The target is MoaD from an unclassified gammaproteobacterium, a small sulfur-carrier protein of molybdenum cofactor biosynthesis. The site spans an exposed sheet, an acidic loop and helix beside it, and the C-terminal tail.

Target sequence: MSTVTVWIPPALRGFVDGAHEMKVEASDVSSALAAVGRDHAGFLNRVLAPDGTLRPLVNIYVDEDNIRELQGLETPLADGRSVAIIPAIAGG

Starting nanobody: QVQLAETGGGLVQPGGARTLSCAASESISRFFVMGWYRQAPGKPRELVAEIKSSGRAYYGDSLKGRFTISRDNAANTVNLQMNNLAPEDTALYYCNAILRGRDSADNYWGQGTQVTVSS

Predicted complex (target, then binder):
Amino acid sequence: MSTVTVWIPPALRGFVDGAHEMKVEASDVSSALAAVGRDHAGFLNRVLAPDGTLRPLVNIYVDEDNIRELQGLETPLADGRSVAIIPAIAGG
Amino acid sequence: QVQLAETGGGLVQPGGARTLSCAASESISRFFVMGWYRQAPGKPRELVAEIKSSGRAYYGDSLKGRFTISRDNAANTVNLQMNNLAPEDTALYYCNAILRGRDSADNYWGQGTQVTVSS
């Protein structure tokens, strides 16, 4: 179990009560998203498809690495890692 | 106001090659990441490749070493070399760039360039 910081992009802040960042306890990216989404179900719906997979136009970076080149949502997280959620939004 | 312009699209025979180029109105060194997406008719837009300011690249799983993304700092472009093209590569290809600040991550898109692979 690691303490990580999830960086929330401006477009999603409305789903997390305006938070820019959230510190959560998580062992992997999936659990980090679940921790943010525990009280913010709308957030999860914007990041994950109904089947639980990452939406195609949502990119998640652990530091500078896209999780798609790592282990996806199962990418493990060490203490102090930053998890940035960056949607590839076309026109708002 | 960042502007991105794609060039290099066109008609190509199966097995052929193409290089797409994305020119930016600002220094490409300023972007957190630049990349190429594509959208075939009736399909969702998908990530093809991206390259970080460090030069590290990622490629979508279906491309399996056929595509190479690179930065040309002198020309201020990000280029996509596509080899061994197949009909399923037919799509509108879009350049994307992310300008990330402390509290922001701004998306910029080009207008797209069409690549058509016909047998």
């Amino acid at each position: 179990m690691s303490t990580v910081t999830v960086w929330i992009p401006p477009a999603l802040r409305g789903f997390v009560d305006g938070a820019h960042e959230m510190k959560v306890e998580a062992s992997d990216v999936s659990s980090a998203l679940a921790a943010v989404g525990r009280d913010h179900a709308g957030f999860l719906n914007r990041v994950l498809a109904p089947d639980g997979t990452l939406r195609p136009l949502v990119n998640i970076y652990v530091d500078e690495d896209n999780i798609r080149e790592l282990q996806g949502l199962e990418t493990p997280l060490a203490d102090g890692r930053s998890v940035a959620i960056i949607p590839a939004i076309a026109g708002g | 106001q960042v502007q991105l312009a794609e060039t290099g699209g066109g008609l190509v025979q199966p097995g052929g090659a193409r290089t797409l180029s994305c020119a930016a109105s600002e220094s490409i060194s300023r972007f957190f990441v630049m990349g190429w997406y594509r959208q075939a008719p009736g399909k969702p837009r998908e990530l093809v490749a991206e390259i970080k300011s460090s030069g590290r690249a990622y490629y979508g799983d279906s491309l399996k070493g056929r595509f190479t993304i690179s930065r040309d700092n002198a020309a201020n472009t990000v280029n996509l070399q596509m080899n061994n093209l197949a009909p399923e590569d037919t799509a509108l290809y879009y350049c994307n760039a992310i300008l990330r600040g402390r509290d922001s991550a701004d998306n910029y898109w080009g207008q797209g360039t069409q690549v058509t692979v016909s047998s």

Numbering runs sequentially along each chain, without an antibody scheme. Every structure and binding effect here is computed, and none has been measured in the lab. Each variant mutates the running best, initially the starting nanobody, and is compared with it.

## Variant 1: CDR2

Is predicted binding worse or better with E50I?

Prediction: Much worse. Binder E50 hydrogen-bonds to target Y61 and N66 and rests against both. Isoleucine cannot make those bonds, which probably explains why the model finds no reliable way to dock this variant.

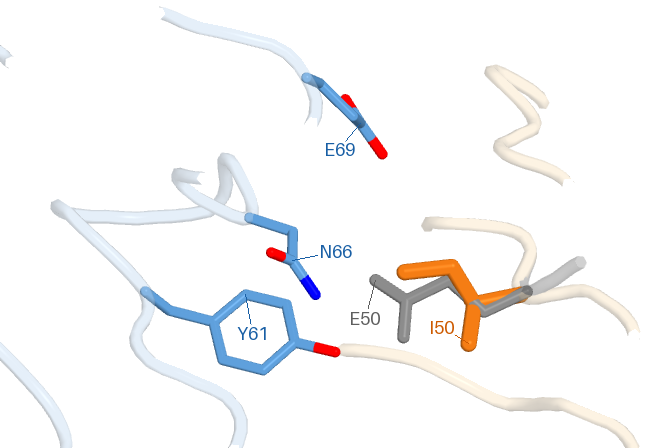
E50I beside target Y61, N66 and E69, with the old side chain gray, the new one orange and target residues blue. Here and below, any dashes link polar atoms that lie close in one sampled model; only those that persist from model to model count as bonds in the text.

## Variant 2: CDR2

Would R56P with Y58D be expected to bind less well than the running best?

Prediction: Yes, far less well. Binder R56 forms salt bridges with target D65 and E69, while binder Y58 lies against target R68 and E69. The variant's placement is uncertain, but removing a positive charge and adding a negative one plausibly suits this acidic patch poorly.

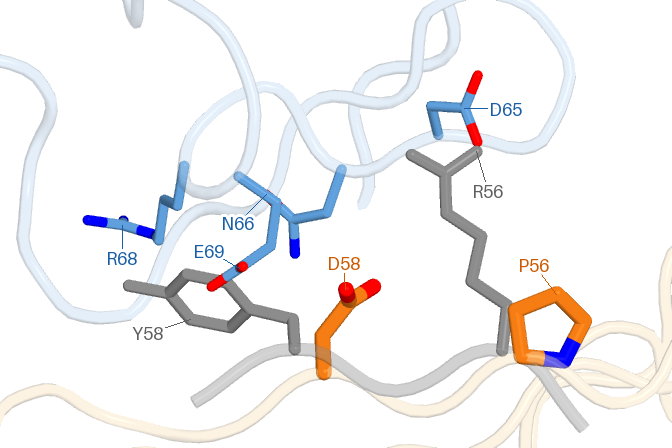
R56P and Y58D with target D65, N66, R68 and E69.

## Variant 3: CDR2 and CDR3

Would R56K, R100E, A105N and N107T make modelled binding worse or better?

Prediction: Much worse. Besides altering R56, these replace binder R100, at the fringe of the interface; A105, nestled against target W7 and I86; and N107, which hydrogen-bonds to the backbone of target P87. No dependable complex emerges, and the blame cannot be divided.

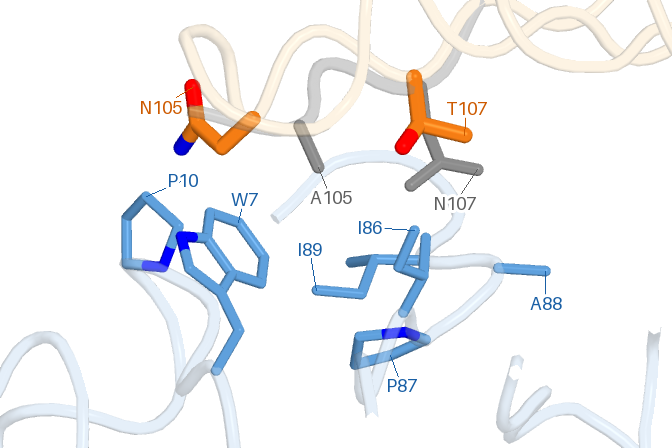
A105N and N107T, overlaid on the earlier design's pose, with target W7, P10 and I86 to I89.

## Variant 4: CDR2

Is K52N predicted to be beneficial, detrimental or neutral?

Prediction: Beneficial. Binder K52 gives up its salt bridge with target E69, and asparagine instead hydrogen-bonds to target D65 and the backbone of E64. Binder S53 and S54 now also bond to target E64, and binder V33 meets target Y61, though binder R45 leaves target L57.

The shorter side chain seems to let CDR2 settle against the acidic loop. K52N is carried forward.

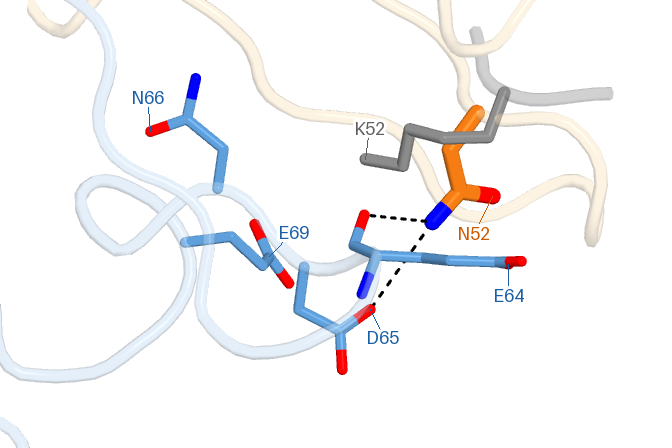
K52N with target E64, D65, N66 and E69.

## Variant 5: CDR3

Does predicted binding get worse or better with D103N?

Prediction: Worse. Either residue hydrogen-bonds to target H20 and makes a backbone hydrogen bond with target R13, so the contacts do not explain the drop. Aspartate's negative charge may be useful near that arginine.

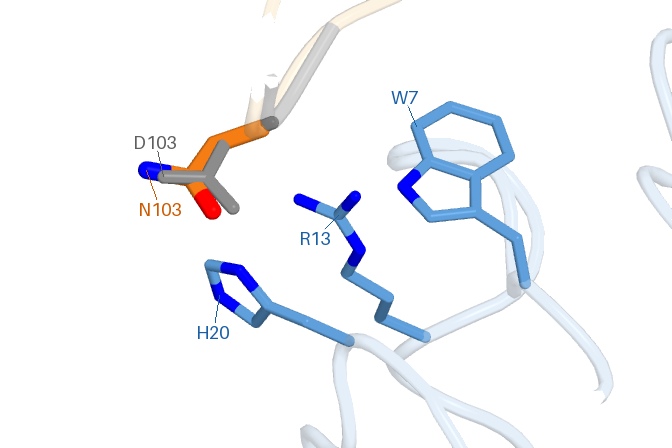
D103N with target W7, R13 and H20.

## Variant 6: CDR2 and CDR3

Would N52K, R100L, G101Y and S104D be expected to bind less well than the running best?

Prediction: Yes, by a wide margin. Lysine at 52 returns to target E69, the CDR2 hydrogen bonds to target E64 disappear, and binder E50 sits near the like-charged target E69. Binder L100 loses arginine's contact with target W7, while binder Y101 and D104 engage little or nothing. Undoing K52N likely accounts for part of the loss.

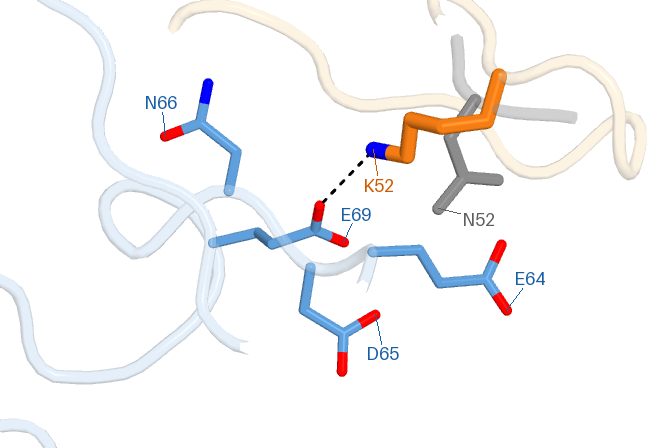
N52K with target E64, D65, N66 and E69.

## Variant 7: CDR2 and CDR3

In the model, would R56Y, A57S, Y58F and I98L weaken or strengthen binding?

Prediction: Weaken it greatly. Position 56 trades its salt bridge with target D65 for a hydrogen bond to target E69. Binder F58 and L98 keep their predecessors' contacts, and S57 stays clear of the target. However, the nanobody shifts, pulling its F32 off target I86 and its Y37 off target L57. Modest-looking swaps can together disturb distant packing.

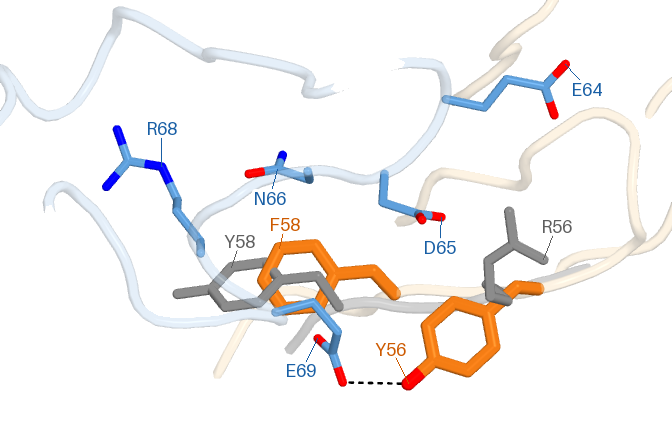
R56Y and Y58F with target E64, D65, N66, R68 and E69.

## Variant 8: CDR2 and CDR3

Which label fits the predicted effect of N52K, Y58N, R100L and A105T: beneficial, detrimental or neutral?

Prediction: Strongly detrimental. Binder K52 forms a salt bridge with target E64 in place of asparagine's hydrogen bonds, and binder N58 moves from target R68 and E69 to N66. Binder L100 reaches target I86, but both it and T105 lose their hold on target W7. The new contacts apparently fail to make up for the old ones.

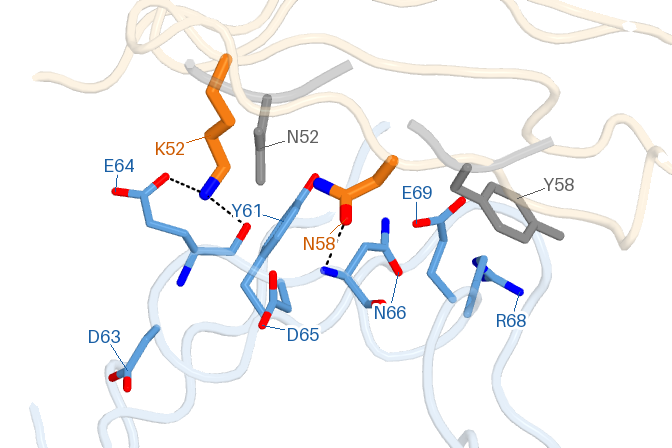
N52K and Y58N with target Y61, D63 to N66, R68 and E69.

## Variant 9: CDR1, CDR2 and CDR3

Is computed binding worse or better with F32L, S53Y, Y58L and S104Q?

Prediction: Far worse. Binder F32 covers target Y61, E64 and I86, and binder S53 hydrogen-bonds to target E64. Shrinking the first and enlarging the second could spoil that fit. With no trustworthy docking, the changes at 58 and the peripheral 104 cannot be cleared either.

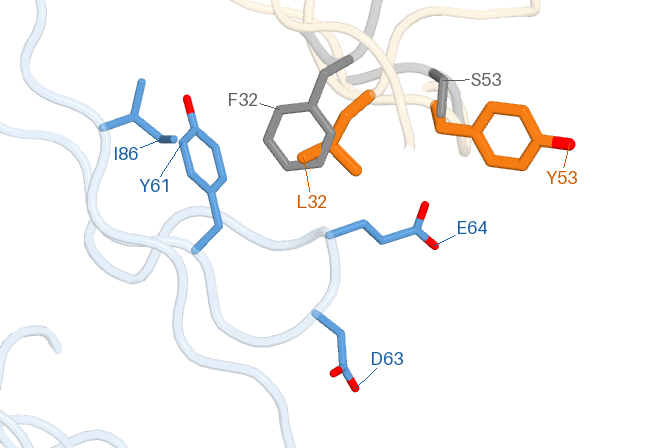
F32L and S53Y with target Y61, D63, E64 and I86.

## Variant 10: CDR2

Would S53R, S54Y, R56W and Y58R be predicted to bind less well than the running best?

Prediction: Yes, much less well. The set replaces both serines bonded to target E64, the arginine paired with target D65, and the tyrosine against target R68 and E69. The model cannot place the variant with confidence. So much added bulk may crowd the acidic loop.

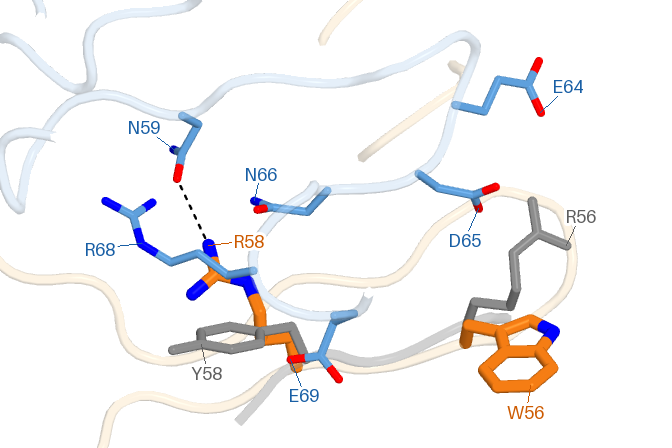
R56W and Y58R with target N59, E64, D65, N66, R68 and E69.

## Variant 11: CDR2 and CDR3

Would N52I with N107R make predicted binding worse or better?

Prediction: Much worse. Both asparagines hydrogen-bond to the target's backbone, binder N52 at target E64 and binder N107 at target P87. Isoleucine has no polar group, and arginine is probably too long to substitute. No convincing binding arrangement is found.

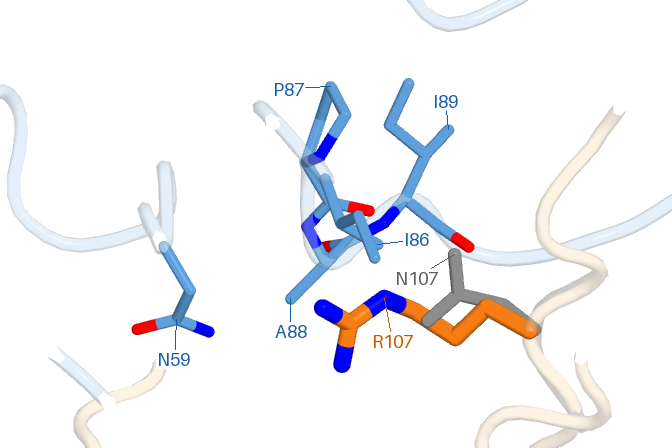
N107R, overlaid on the earlier design's pose, with target N59 and I86 to I89.

## Variant 12: CDR2 and CDR3

Are S54R and I98V together predicted to be beneficial, detrimental or neutral?

Prediction: Beneficial. Where serine offered a hydrogen bond to target E64, binder R54 lies along that residue and forms salt bridges with it and target D65. The smaller V98 still touches target I86. Charge pairing is the likelier explanation, although neither mutation is tested alone. Both join the running best.

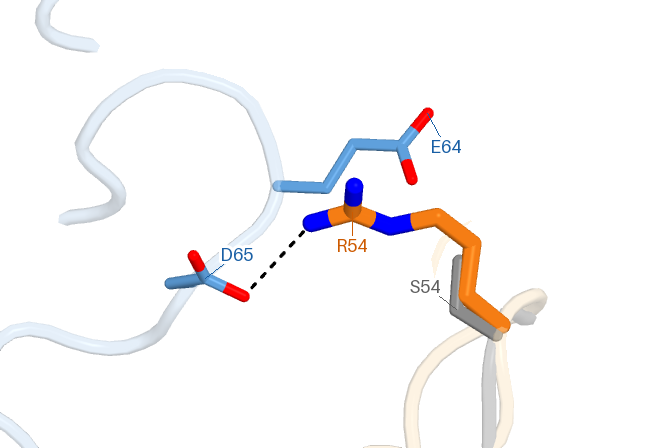
S54R with target E64 and D65.

## Variant 13: CDR1, CDR2 and CDR3

Is modelled binding worse or better with V33I, R56K, Y58L and D103K?

Prediction: Far worse. Binder I33 sits more firmly on target Y61, and binder L58 contacts target N66 and E69. But K56 loses the salt bridge to target D65, and K103 loses the hydrogen bonds to target R13 and H20. The lysines are plausible culprits, especially K103, which brings positive charge toward an arginine.

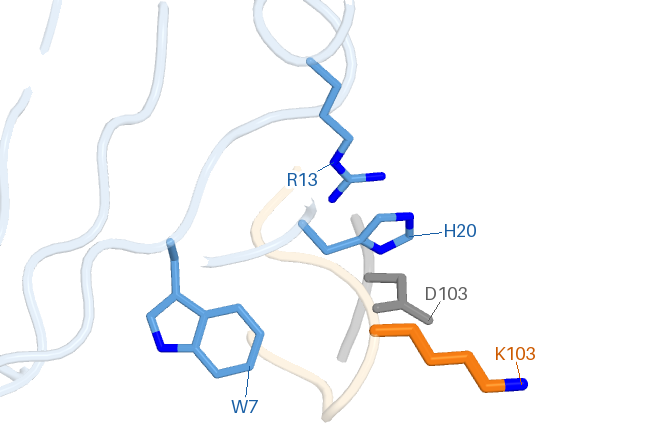
D103K with target W7, R13 and H20.

## Variant 14: CDR2 and CDR3

Would R56H with N107D be expected to bind less well than the running best?

Prediction: Yes, far less well. Histidine reduces the salt bridge with target D65 to a hydrogen bond. Binder D107 bonds to the backbone of target I89 instead of P87, and binder A105 slips off target I86. Unlike asparagine, a charged aspartate cannot donate a hydrogen bond, which may explain the switch.

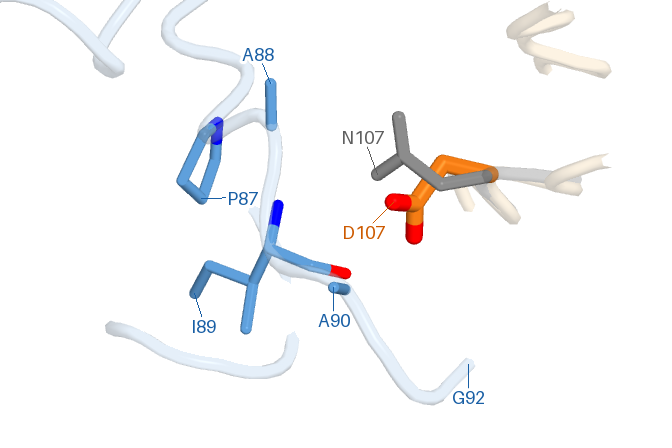
N107D with target P87, A88, I89, A90 and G92.

## Variant 15: CDR1, CDR2 and CDR3

Would V33E, S53K, Y58D and N107I lower or raise predicted affinity?

Prediction: Lower it sharply. Binder V33 and S53 only graze the target, but Y58D puts an acid near target E69, and N107I removes the amide bonded to target P87. Either could hurt, though the modelled complex is too uncertain to say.

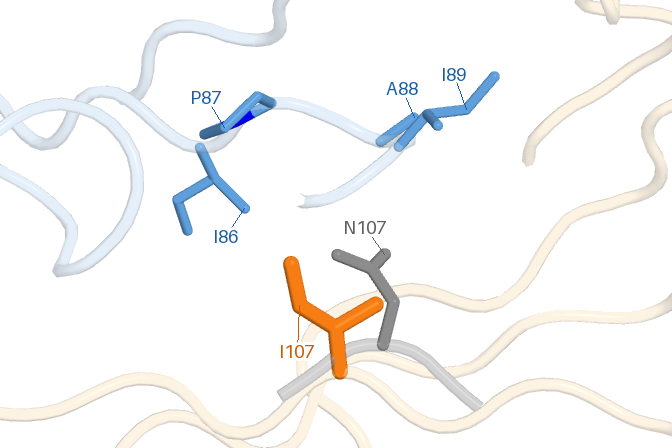
N107I with target I86, P87, A88 and I89.

## Variant 16: CDR2 and CDR3

How does the model class Y58L, Y59D, G101Y and D106Y: beneficial, detrimental or neutral?

Prediction: Beneficial. Binder L58 keeps tyrosine's contacts with target R68 and E69 and adds N66. Binder D59 and Y101 have no lasting contact, and Y106 just brushes target G92. Elsewhere, binder R100 settles onto target I86, and binder D103 gains a salt bridge with target R13 and a hydrogen bond to target W7, while binder R102 loses its bond to W7.

The gain may come partly from a reshaped CDR3. Y58L and G101Y also appear in losing variants, so their effect is hard to separate from their company. All four are carried forward.

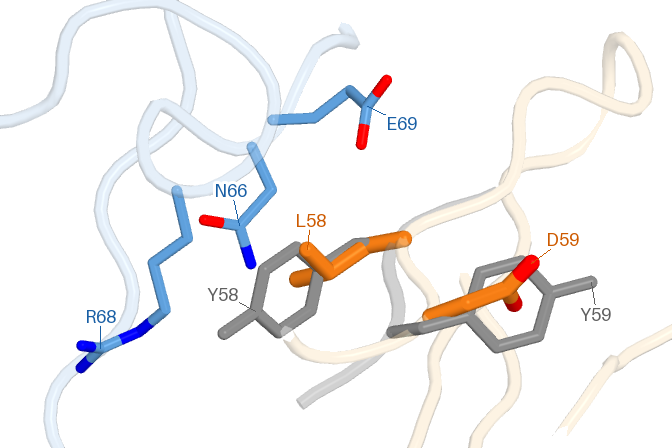
Y58L and Y59D with target N66, R68 and E69.

## Variant 17: CDR3

Is predicted binding worse or better with Y106S?

Prediction: Worse. Serine loses only a faint touch on target G92, yet binder V98 and R100 both leave target I86. Binder R102 also replaces D103 in bonding to target W7. The tyrosine seems to help by holding CDR3 in shape, and it stays.

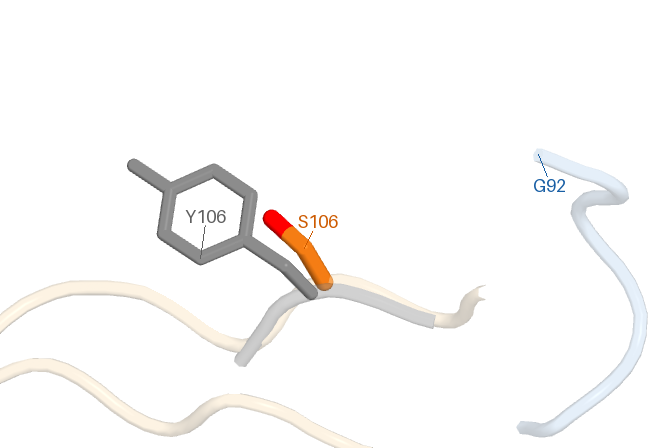
Y106S with target G92.

## The best design

Variant 16 is the overall best, with a confidently modelled interface and far better predicted binding than the start. It carries K52N, S54R, Y58L, Y59D, I98V, G101Y and D106Y.

Final sequence: QVQLAETGGGLVQPGGARTLSCAASESISRFFVMGWYRQAPGKPRELVAEINSRGRALDGDSLKGRFTISRDNAANTVNLQMNNLAPEDTALYYCNAVLRYRDSAYNYWGQGTQVTVSS

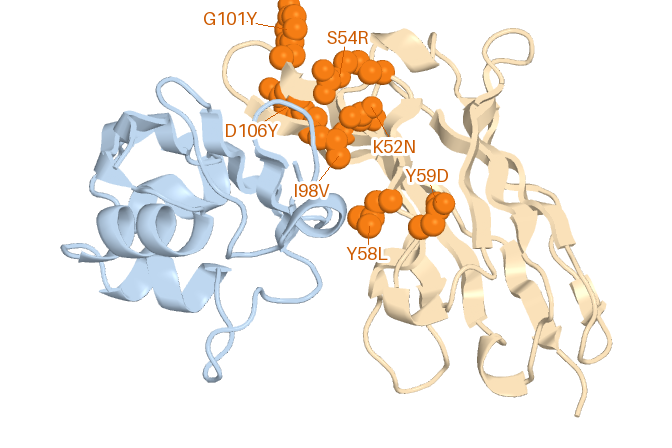
The final complex, with the target pale blue, the binder pale orange and side chains that differ from the start as orange spheres.

## What this target wants

At the target's acidic loop, the predictions favor a short hydrogen-bonding asparagine at binder position 52 and arginines at 54 and 56, facing target E64 and D65. Binder E50 should keep its hydrogen bonds to target Y61 and N66. Position 58 accommodates tyrosine or leucine against target R68 and E69.

Across the sheet, they favor close packing: binder F32 and V33 on target Y61, and binder V98, R100 and A105 around target I86 and W7. Framework Y37 and W109, never mutated here, rest against the base of the target's tail. CDR3 does best with an acid at 103 near target R13 and H20, an amide at 107 for the backbone of target P87, and tyrosine rather than serine at 106.

The predictions argue against isoleucine at 50, lysine at 52 and removing the negative charge at 103. Every replacement of R56 or N107 also fares badly, as does aspartate at 58, though always alongside other mutations, so those warnings are less certain.